# Supplementary Note: Residue Swaps in an Antibody Fv Facing a GntR-Type HTH Domain

The surface covered by the binder starts at the end of a target helix (R31 to E35), follows the loop from G36 to Q43, and takes in strand residues R77, W80 and F83 and the nearby loop residues E86 to R88. It is a mixed surface: acidic E34, E35, E37, E42 and E86 lie among basic arginines and nonpolar L39, P40, W80 and F83. The target is an HTH gntR-type domain-containing protein from an Actinomycetes bacterium, and the binder is an antibody Fv. No experimental measurements stand behind this note; structures and binding effects alike are computational predictions.

Binder residues carry the prefix H: or L: for heavy or light chain, and target residues carry none. Numbering runs sequentially along each chain, not by an antibody scheme.

Target sequence: MCAGQASAGYVDQVPREQLPPYLRVSADLRRKIEEGELLPGEQLPSLDRLAAEYNVSRATAQRAIKELASEGVIETRPRWGAFVAERRD

Starting design: VH: EVQLQQSGPELVKPGASVKISCKTSGYTVTSYGIYWVKQSLGKSLEWIGGNYSSSGGATYKQFFKGKATLTVDKSSSTAYMELRSLTSEDSAVYYCARPKYIKGRLKIFWGQGTSVTVSS VL: DIVMTQSQKFMSTSVGDRVSVTCKSSQNIDHALAWYQQKPGQSPKALIYSASYRFSGVPDHFTGSGSGTDFTLTISNVQSADLAEYFCQQLQSRPRTFGGGTKLEIK

Predicted structure:
């Protein structure tokens, strides 16, 4: 029961926290955008504030922003920061 | 259909507090993008502040810090705004508003407004 | 905070005319602007978001334009039902400030 149950169940029981930290941050930001908590054209908090909010390093927050930017969810502008992409659909 | 139902009119004396409710129906609350707006008679709309979630607190316009407290009760799908130390300057209609994507389109739902009248 | 300015408090027009309500932001907000209509005794109604996209159910004689700091709501072929106050709101930064409003009067 022990090992057999663990092997049979762990594919179904992989927790969200098993994701790399930058993917947890990007997923939560994506959820906020999809739910209307962050609106089209809205400026996101700075990397330092995102890092503090999500309790991650600044580098991790930056990687999360890059992931969202590669998906077109966020637009980054040097010296201006990151912004929720305008609605295109 | 999403609907925002606000609590009824308030007539209060200076110095008192009032707590306005805004109940959301038509959706299960998972996070709140609800914000509050003040409109004094004959004046423009003023953004007061807004909640992110019941645990995430609120962001306020500087003028309303210390005047307003915004909270959310997820179990009842109800957001609250408490206004304290009321003066005649606080007499206004107060609205809650909720942006939400429905079928890929942004919508902004507004409550019907709550009139607050502060008189001696 | 971002200041939104609607320089005309009141505008008078006639049925069938074309009117433009202007809104200026104190800083570049790109396209992060919404327009609202508030008829007497009613809650505000959202008309436009992202400067130019109409909300569902909004008549096509309302059009939004502009970017950066200067924005316009154009009402073509004005109808008596367009008697209302019109507000802009910036959505780039919190607090999500409103303009002072423009009351449209139908002669």
């Amino acid at each position: 029961m022990c090992a057999g149950q663990a092997s049979a169940g762990y594919v179904d029981q992989v927790p969200r926290e098993q994701l790399p930290p930058y993917l947890r941050v990007s997923a939560d930001l994506r959820r906020k955008i999809e739910e209307g908590e962050l609106l089209p054209g809205e400026q996101l908090p700075s990397l330092d504030r995102l890092a503090a909010e999500y309790n991650v390093s600044r580098a991790t927050a930056q990687r999360a922003i890059k992931e969202l930017a590669s998906e077109g969810v966020i637009e980054t502008r040097p010296r201006w920061g990151a912004f929720v992409a305008e609605r295109r659909d | 259909e999403v609907q925002l139902q606000q609590s009824g009119p308030e007539l209060v004396k200076p110095g008192a507090s009032v707590k306005i409710s805004c109940k959301t129906s038509g959706y299960t609350v998972t996070s709140y993008g609800i914000y509050w707006v003040k409109q004094s008679l004959g004046k423009s709309l003023e953004w007061i502040g807004g909640n992110y979630s019941s645990s995430g607190g609120a962001t306020y316009k500087q003028f309303f810090k210390g005047k307003a407290t915004l909270t959310v009760d997820k179990s009842s799908s109800t957001a609250y705004m408490e206004l304290r130390s009321l003066t005649s300057e606080d007499s206004a209609v107060y609205y809650c508003a909720r942006p939400k994507y429905i079928k890929g389109r942004l919508k902004i739902f507004w409550g019907q407004g709550t009139s607050v009248t502060v008189s001696s | 905070d971002i200041v939104m300015t609607q320089s005309q408090k009141f505008m008078s027009t006639s049925v069938g005319d074309r009117v433009s309500v202007t809104c200026k932001s104190s800083q570049n907000i790109d396209h992060a602007l919404a327009w609202y209509q508030q008829k007497p005794g009613q809650s505000p109604k959202a008309l436009i978001y992202s400067a130019s996209y109409r909300f569902s159910g909004v008549p096509d004689h309302f059009t939004g334009s502009g970017s950066g700091t200067d924005f316009t709501l154009t009402i073509s072929n004005v109808q008596s039902a367009d008697l209302a106050e019109y507000f802009c709101q910036q959505l780039q930064s919190r607090p999500r400030t409103f303009g002072g409003g423009t009351k449209l009067e139908i002669k």

## 1. S to N at position L:93

This variant makes one swap in CDR-L3, S to N at position L:93. Interaction with the target is predicted to be essentially unaffected, so the starting design remains the best design so far. L:S93 only grazes target Q43, whereas L:N93 hydrogen-bonds to it. Meanwhile H:Y52 loses its packing on E37. The gain and the loss may offset each other.

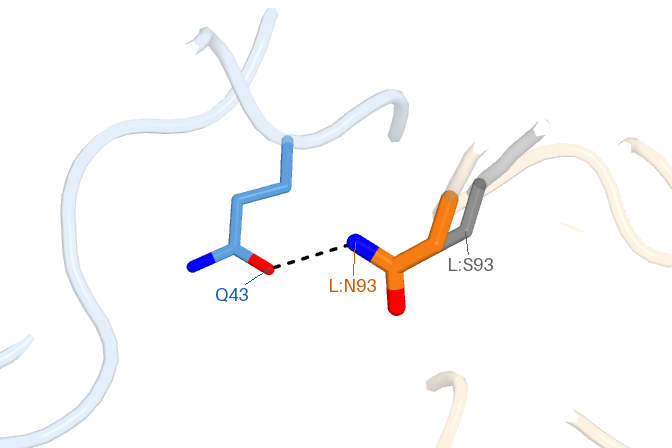
S to N at position L:93, near target Q43, with the old side chain in gray, the new one in orange and the target in blue. Throughout, dashed lines are the polar contacts of just the one model drawn; the description keeps to bonds found in a majority of the models.

## 2. R to N at position L:96

Here R becomes N at position L:96, also in CDR-L3. The predicted interaction with the target suffers heavily, and the swap is dropped. L:R96 forms a salt bridge with E42, hydrogen-bonds to the backbone of E37 and packs on L39. The asparagine variant has no reliable modelled placement, so its contacts cannot be read. Asparagine is shorter and uncharged, so it probably cannot replace the charge pairing with E42.

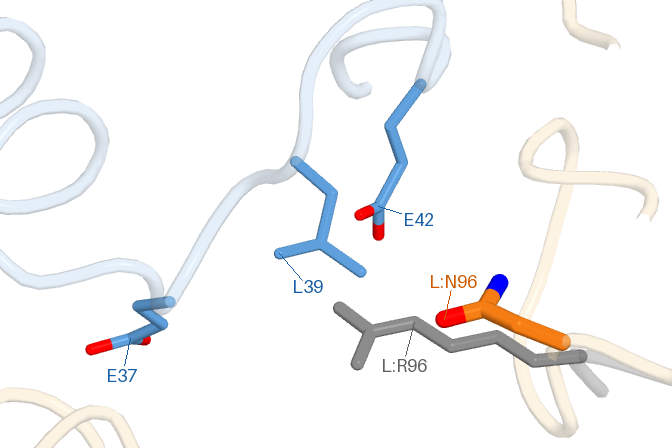
R to N at position L:96, with target residues E37, L39 and E42.

## 3. Y to I at H:101, D to W at L:30, A to K at L:32, R to N at L:96

Four swaps come together: Y to I at position H:101 (CDR-H3), D to W at L:30 and A to K at L:32 (both CDR-L1), and R to N at L:96. With them, the complex is predicted to form far less readily, and the best design so far stands. Before the swaps, H:Y101 packs on G36 and R87, L:D30 pairs with R77, L:A32 packs on G41, and L:R96 holds E37, L39 and E42. The model gives no trustworthy arrangement afterwards. Losing L:R96 probably contributes, since that swap is harmful alone; the other three cannot be judged separately.

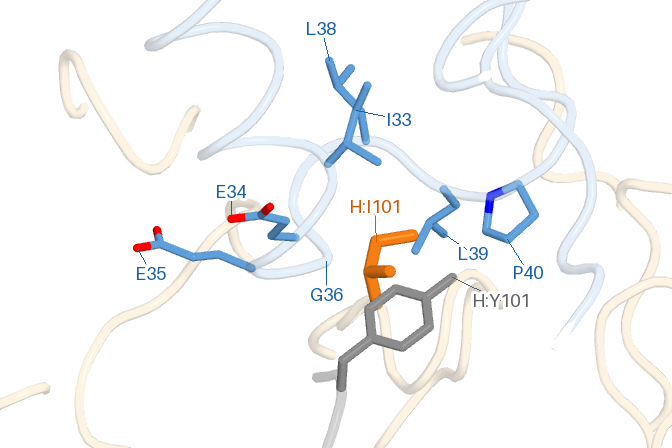
Y to I at position H:101, laid onto the earlier design's pose, around target residues I33 to G36 and L38 to P40.

## 4. H to K at position L:31

A single CDR-L1 swap turns H into K at position L:31. Under this variant, interaction with the target is predicted to be favoured, and it becomes the best design so far. L:H31 makes only slight contact with E86, while L:K31 packs on it. Lysine's positive charge likely suits the acidic glutamate. Nearby, L:D30 gains packing on R77, although H:Y101 loses G36 and L:L91 loses L39.

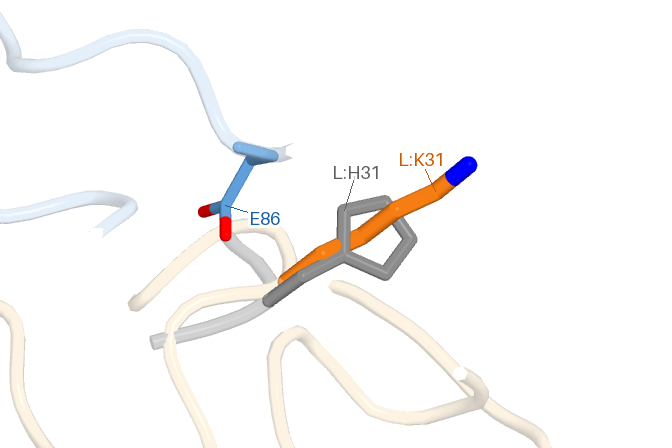
H to K at position L:31, beside target E86.

## 5. Y to L at H:32 and Y to K at L:53

Two tyrosines change: Y to L at position H:32 (CDR-H1) and Y to K at L:53 (CDR-L2). The modelled interaction suffers badly, and neither swap is kept. H:Y32 gives a backbone hydrogen bond to E37; H:L32 merely brushes that residue. L:Y53 packs on R87, whereas L:K53 forms a salt bridge with E86 and hydrogen-bonds to the backbone of R87. The new light-chain contacts look sound, so the contacts do not fully explain the size of the loss, nor can it be assigned to one swap.

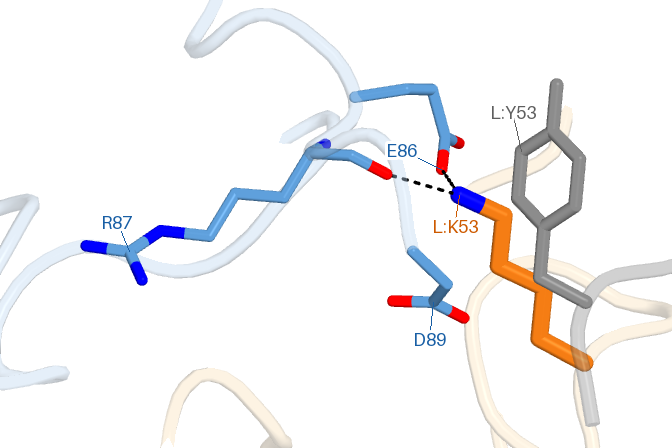
Y to K at position L:53, with target residues E86, R87 and D89.

## 6. P to L at H:99, R to Q at H:105, Y to K at L:49, S to T at L:50

This variant combines P to L at position H:99 and R to Q at H:105, both in CDR-H3, with Y to K at L:49 in the framework and S to T at L:50 in CDR-L2. Its complex with the target is expected to form far less readily, and the swaps are discarded. The existing residues pack on G36 and L39 (H:P99), pair with D89 (H:R105), pack on P40 (L:Y49) and hydrogen-bond to E86 (L:S50). No dependable pose shows what replaces them. Glutamine cannot keep the charge pairing with D89, but the four effects remain entangled.

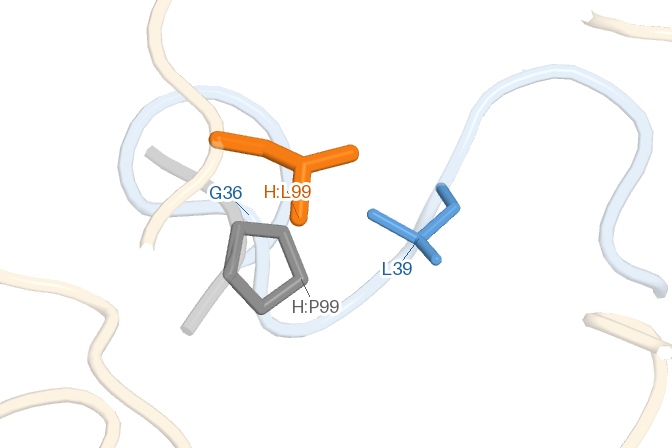
P to L at position H:99, with target residues G36 and L39.

## 7. Y to W at H:101 and D to F at L:30

Two swaps bring in aromatic side chains: Y to W at position H:101 and D to F at L:30. Interaction with the target is predicted to be favoured, and both are carried forward in the new best design so far. H:Y101 packs on I33 and E34; H:W101 packs on E34, P40 and R88 and hydrogen-bonds to the backbone of I33. L:D30 pairs with R77 but sits near the like-charged E75 and E86. L:F30 instead packs on R77, W80 and F83, a plausibly better match for this aromatic patch. The swaps' separate shares are unknown.

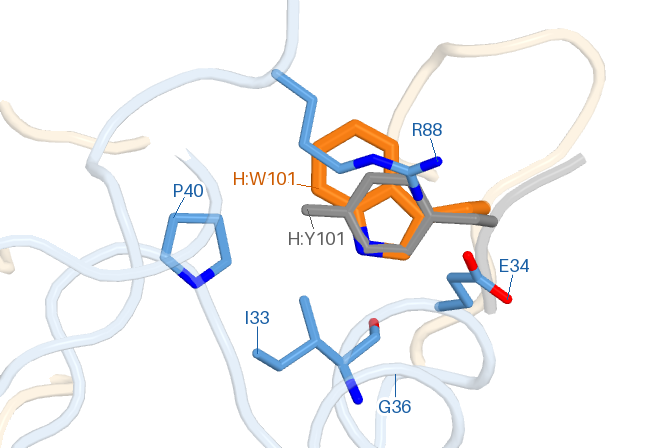
Y to W at position H:101, with target residues I33, E34, G36, P40 and R88.

## 8. F to Y at L:30 and R to Y at L:94

The light chain takes two tyrosines, F to Y at position L:30 and R to Y at L:94 in CDR-L3. The predicted interaction suffers severely, and the best design so far is unchanged. L:F30 packs on R77, W80 and F83, while L:R94 forms a salt bridge with E42 and hydrogen-bonds to the backbone of E37. The new contacts cannot be read with confidence. Tyrosine lacks the positive charge that pairs with E42, a likely cost, though the swap at L:30 may also matter.

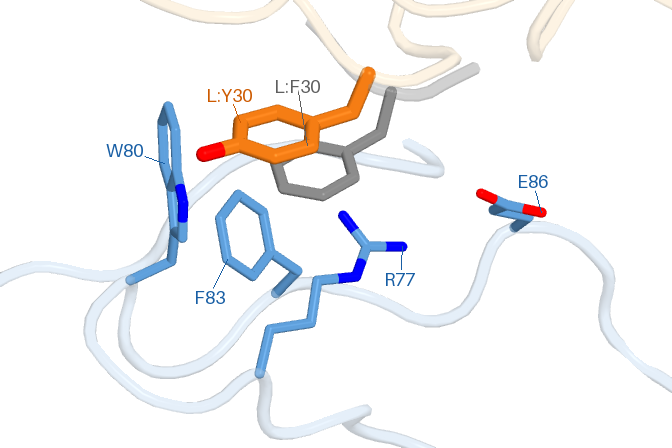
F to Y at position L:30, laid onto the earlier design's pose, near target residues R77, W80, F83 and E86.

## 9. P to A at H:99, Q to L at L:92, S to N at L:93, R to K at L:94

Four swaps arrive together: P to A at position H:99, and Q to L at L:92, S to N at L:93 and R to K at L:94 in CDR-L3. The complex is predicted to form more readily, and all four enter the new best design so far. L:K94 keeps the bonds to E42 and E37, as fits its retained positive charge. L:L92 keeps its backbone bond to Q43 and packing on F83, and L:N93 only skims Q43. H:A99 loses firm packing on L39, yet neighbouring H:R98 gains a salt bridge with E35. No single swap can be credited.

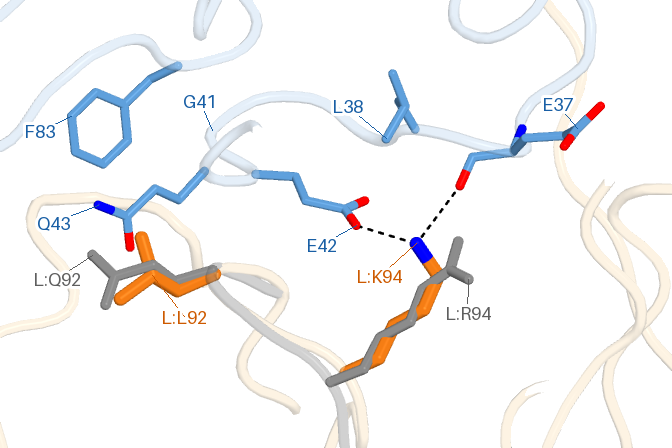
Q to L at position L:92 and R to K at L:94, with target residues E37, L38, G41, E42, Q43 and F83.

## 10. S to N at H:53 and K to E at L:31

This variant pairs S to N at position H:53 in CDR-H2 with K to E at L:31. Interaction with the target is predicted to be disfavoured, and neither swap is retained. H:S53 hydrogen-bonds to R31 and E37, also through its backbone to E37; H:N53 holds no steady contact. L:K31 packs on E86, but L:E31 places a second negative charge near it, probably causing repulsion. H:R98 also loses its salt bridge with E35. The two swaps' shares stay unresolved.

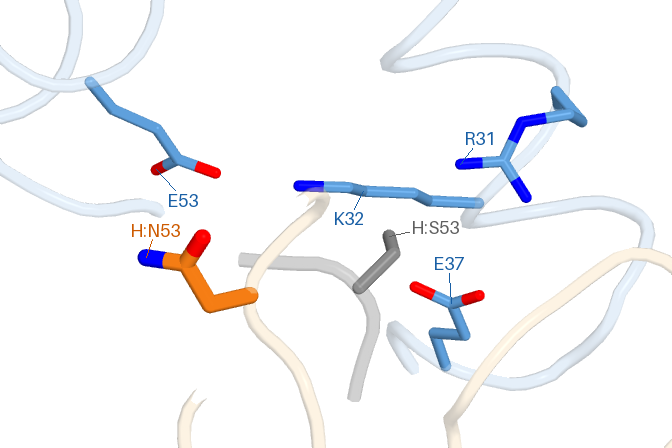
S to N at position H:53, with target residues R31, K32, E37 and E53.

## 11. Y to K at position L:49

One framework swap is made, Y to K at position L:49. The predicted interaction with the target suffers, and tyrosine stays. L:Y49 packs on P40; L:K49 gives up that packing for a hydrogen bond to the backbone of R87. Charged lysine is probably a poorer cover for nonpolar proline. On the heavy chain, some contacts with I33, E35 and E37 appear while others with E35, E37 and E53 vanish.

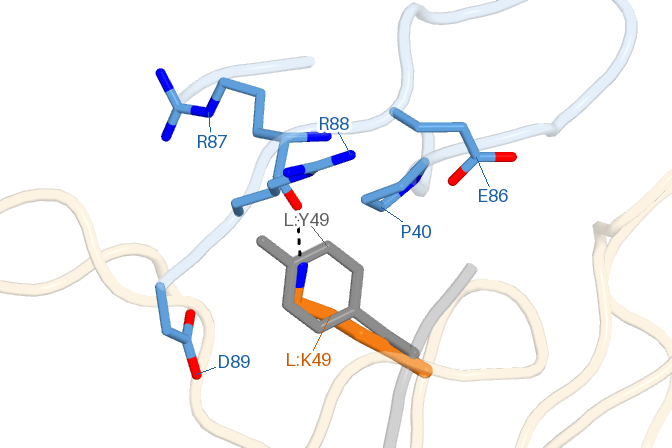
Y to K at position L:49, with target residues P40, E86, R87, R88 and D89.

## 12. S to G at H:53 and S to K at L:50

Two serines change, S to G at position H:53 and S to K at L:50. If the binder takes both, its complex is predicted to form far less readily, so both are rejected. H:G53 keeps the backbone bond to E37 but, having no side chain to bond with, loses the hydrogen bonds to R31 and E37. L:S50 packs on E86 and hydrogen-bonds to its backbone; L:K50 only packs there. H:R98 also loses E35. The damage cannot be divided between the swaps.

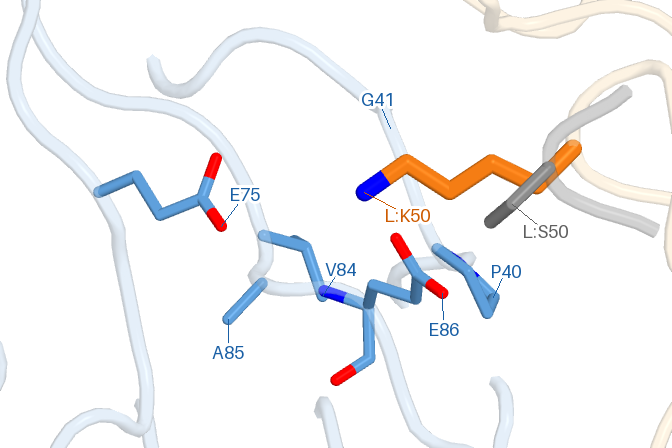
S to K at position L:50, with target residues P40, G41, E75, V84, A85 and E86.

## 13. V to I at H:29, Y to I at H:32, K to R at H:100, L to D at L:91

The swaps are V to I at position H:29 and Y to I at H:32 in CDR-H1, K to R at H:100 in CDR-H3, and L to D at L:91 in CDR-L3. Interaction with the target is predicted to be strongly disfavoured, and the best design so far persists. H:V29 packs on E35, H:K100 pairs with E35, L:L91 packs on L39, and H:Y32 makes only light contact. The replacements have no credible modelled position. Charged aspartate is a likely mismatch for nonpolar L39, but the others cannot be cleared or blamed.

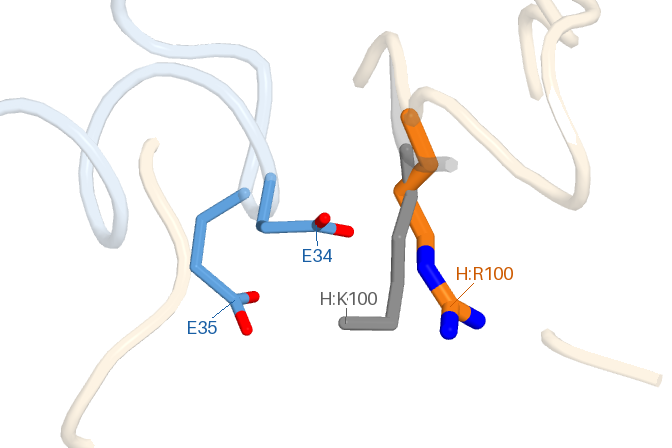
K to R at position H:100, laid onto the earlier design's pose, near target residues E34 and E35.

## 14. L to W at H:106, F to Q at L:30, S to T at L:50, L to F at L:91

This variant joins L to W at position H:106 in CDR-H3 with F to Q at L:30, S to T at L:50 and L to F at L:91. The modelled interaction suffers greatly, and none of the four is adopted. Several local contacts survive or grow: H:W106 packs on G36 and P40, L:Q30 adds a hydrogen bond to R77, and L:F91 packs on L39 and E42. However, L:T50 loses its bond to the E86 backbone, and the unswapped H:S53 loses its bonds to R31 and E37. These losses may contribute, but the contacts do not single out a cause.

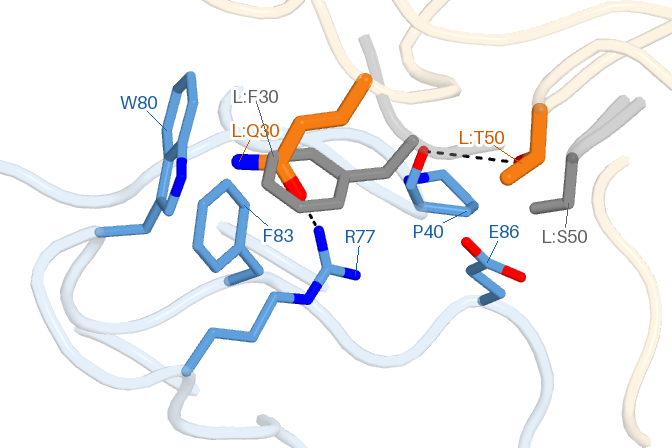
F to Q at position L:30 and S to T at L:50, with target residues P40, R77, W80, F83 and E86.

## 15. Y to W at position L:53

A lone CDR-L2 swap replaces Y with W at position L:53. The complex is predicted to form about as readily as before, and tyrosine is kept. L:Y53 packs on R87, while L:W53 scarcely meets it. This contact probably carries little weight in the prediction.

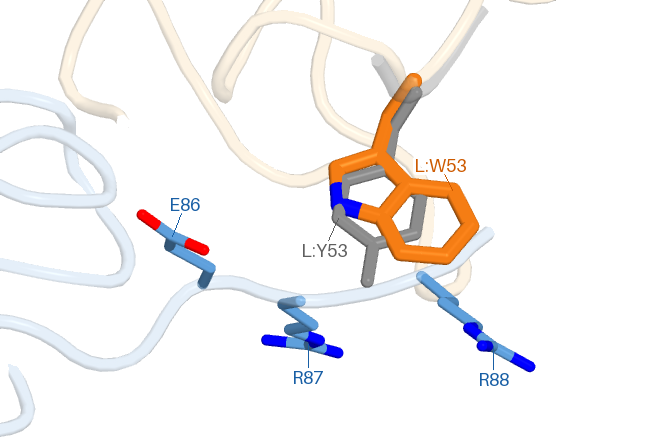
Y to W at position L:53, with target residues E86, R87 and R88.

## The overall best design

The overall best is the design reached in variant 9. It combines Y to W at H:101, P to A at H:99, D to F at L:30, H to K at L:31, Q to L at L:92, S to N at L:93 and R to K at L:94. Its predicted binding is far better than the starting design's.

Final design: VH: EVQLQQSGPELVKPGASVKISCKTSGYTVTSYGIYWVKQSLGKSLEWIGGNYSSSGGATYKQFFKGKATLTVDKSSSTAYMELRSLTSEDSAVYYCARAKWIKGRLKIFWGQGTSVTVSS VL: DIVMTQSQKFMSTSVGDRVSVTCKSSQNIFKALAWYQQKPGQSPKALIYSASYRFSGVPDHFTGSGSGTDFTLTISNVQSADLAEYFCQQLLNKPRTFGGGTKLEIK

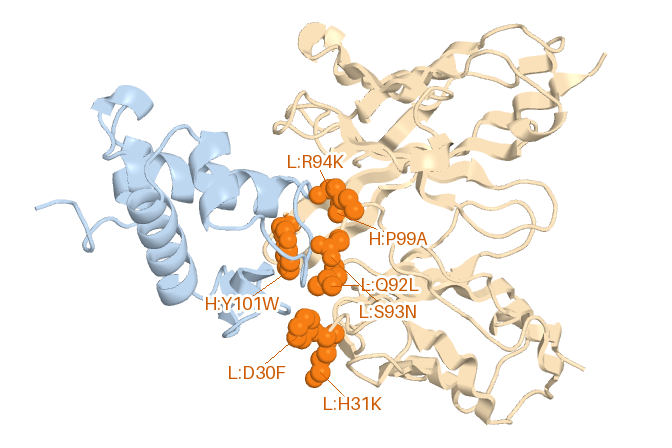
The whole final complex, with the target in pale blue, the binder in pale orange, and the side chains that differ from the start as orange spheres.

## What this target wants from a binder

The predictions favor a positive charge wherever the binder meets an acidic target residue. Lysine at L:31 suits E86, and arginine at L:96 is the clearest requirement, since asparagine there is harmful alone. At L:94, lysine appears in a favoured group and keeps the arginine's contacts with E42 and E37, while tyrosine appears in a poor pair.

Nonpolar and aromatic target residues call for matching cover. Phenylalanine at L:30 suits R77, W80 and F83, and tryptophan at H:101 reaches E34 and R88, though these two swaps were only tested together. Tyrosine at L:49 is worth keeping over P40, as lysine alone weakens the prediction.

Serine at H:53 and L:50 looks worth preserving for its hydrogen bonds, but every replacement there came with other swaps. The same doubt covers changes at H:32, H:100, H:106 and L:91. By contrast, L:93 tolerates asparagine and L:53 tolerates tryptophan. The main things to avoid are losing the charge at L:96 and, more tentatively, placing a negative charge near E86.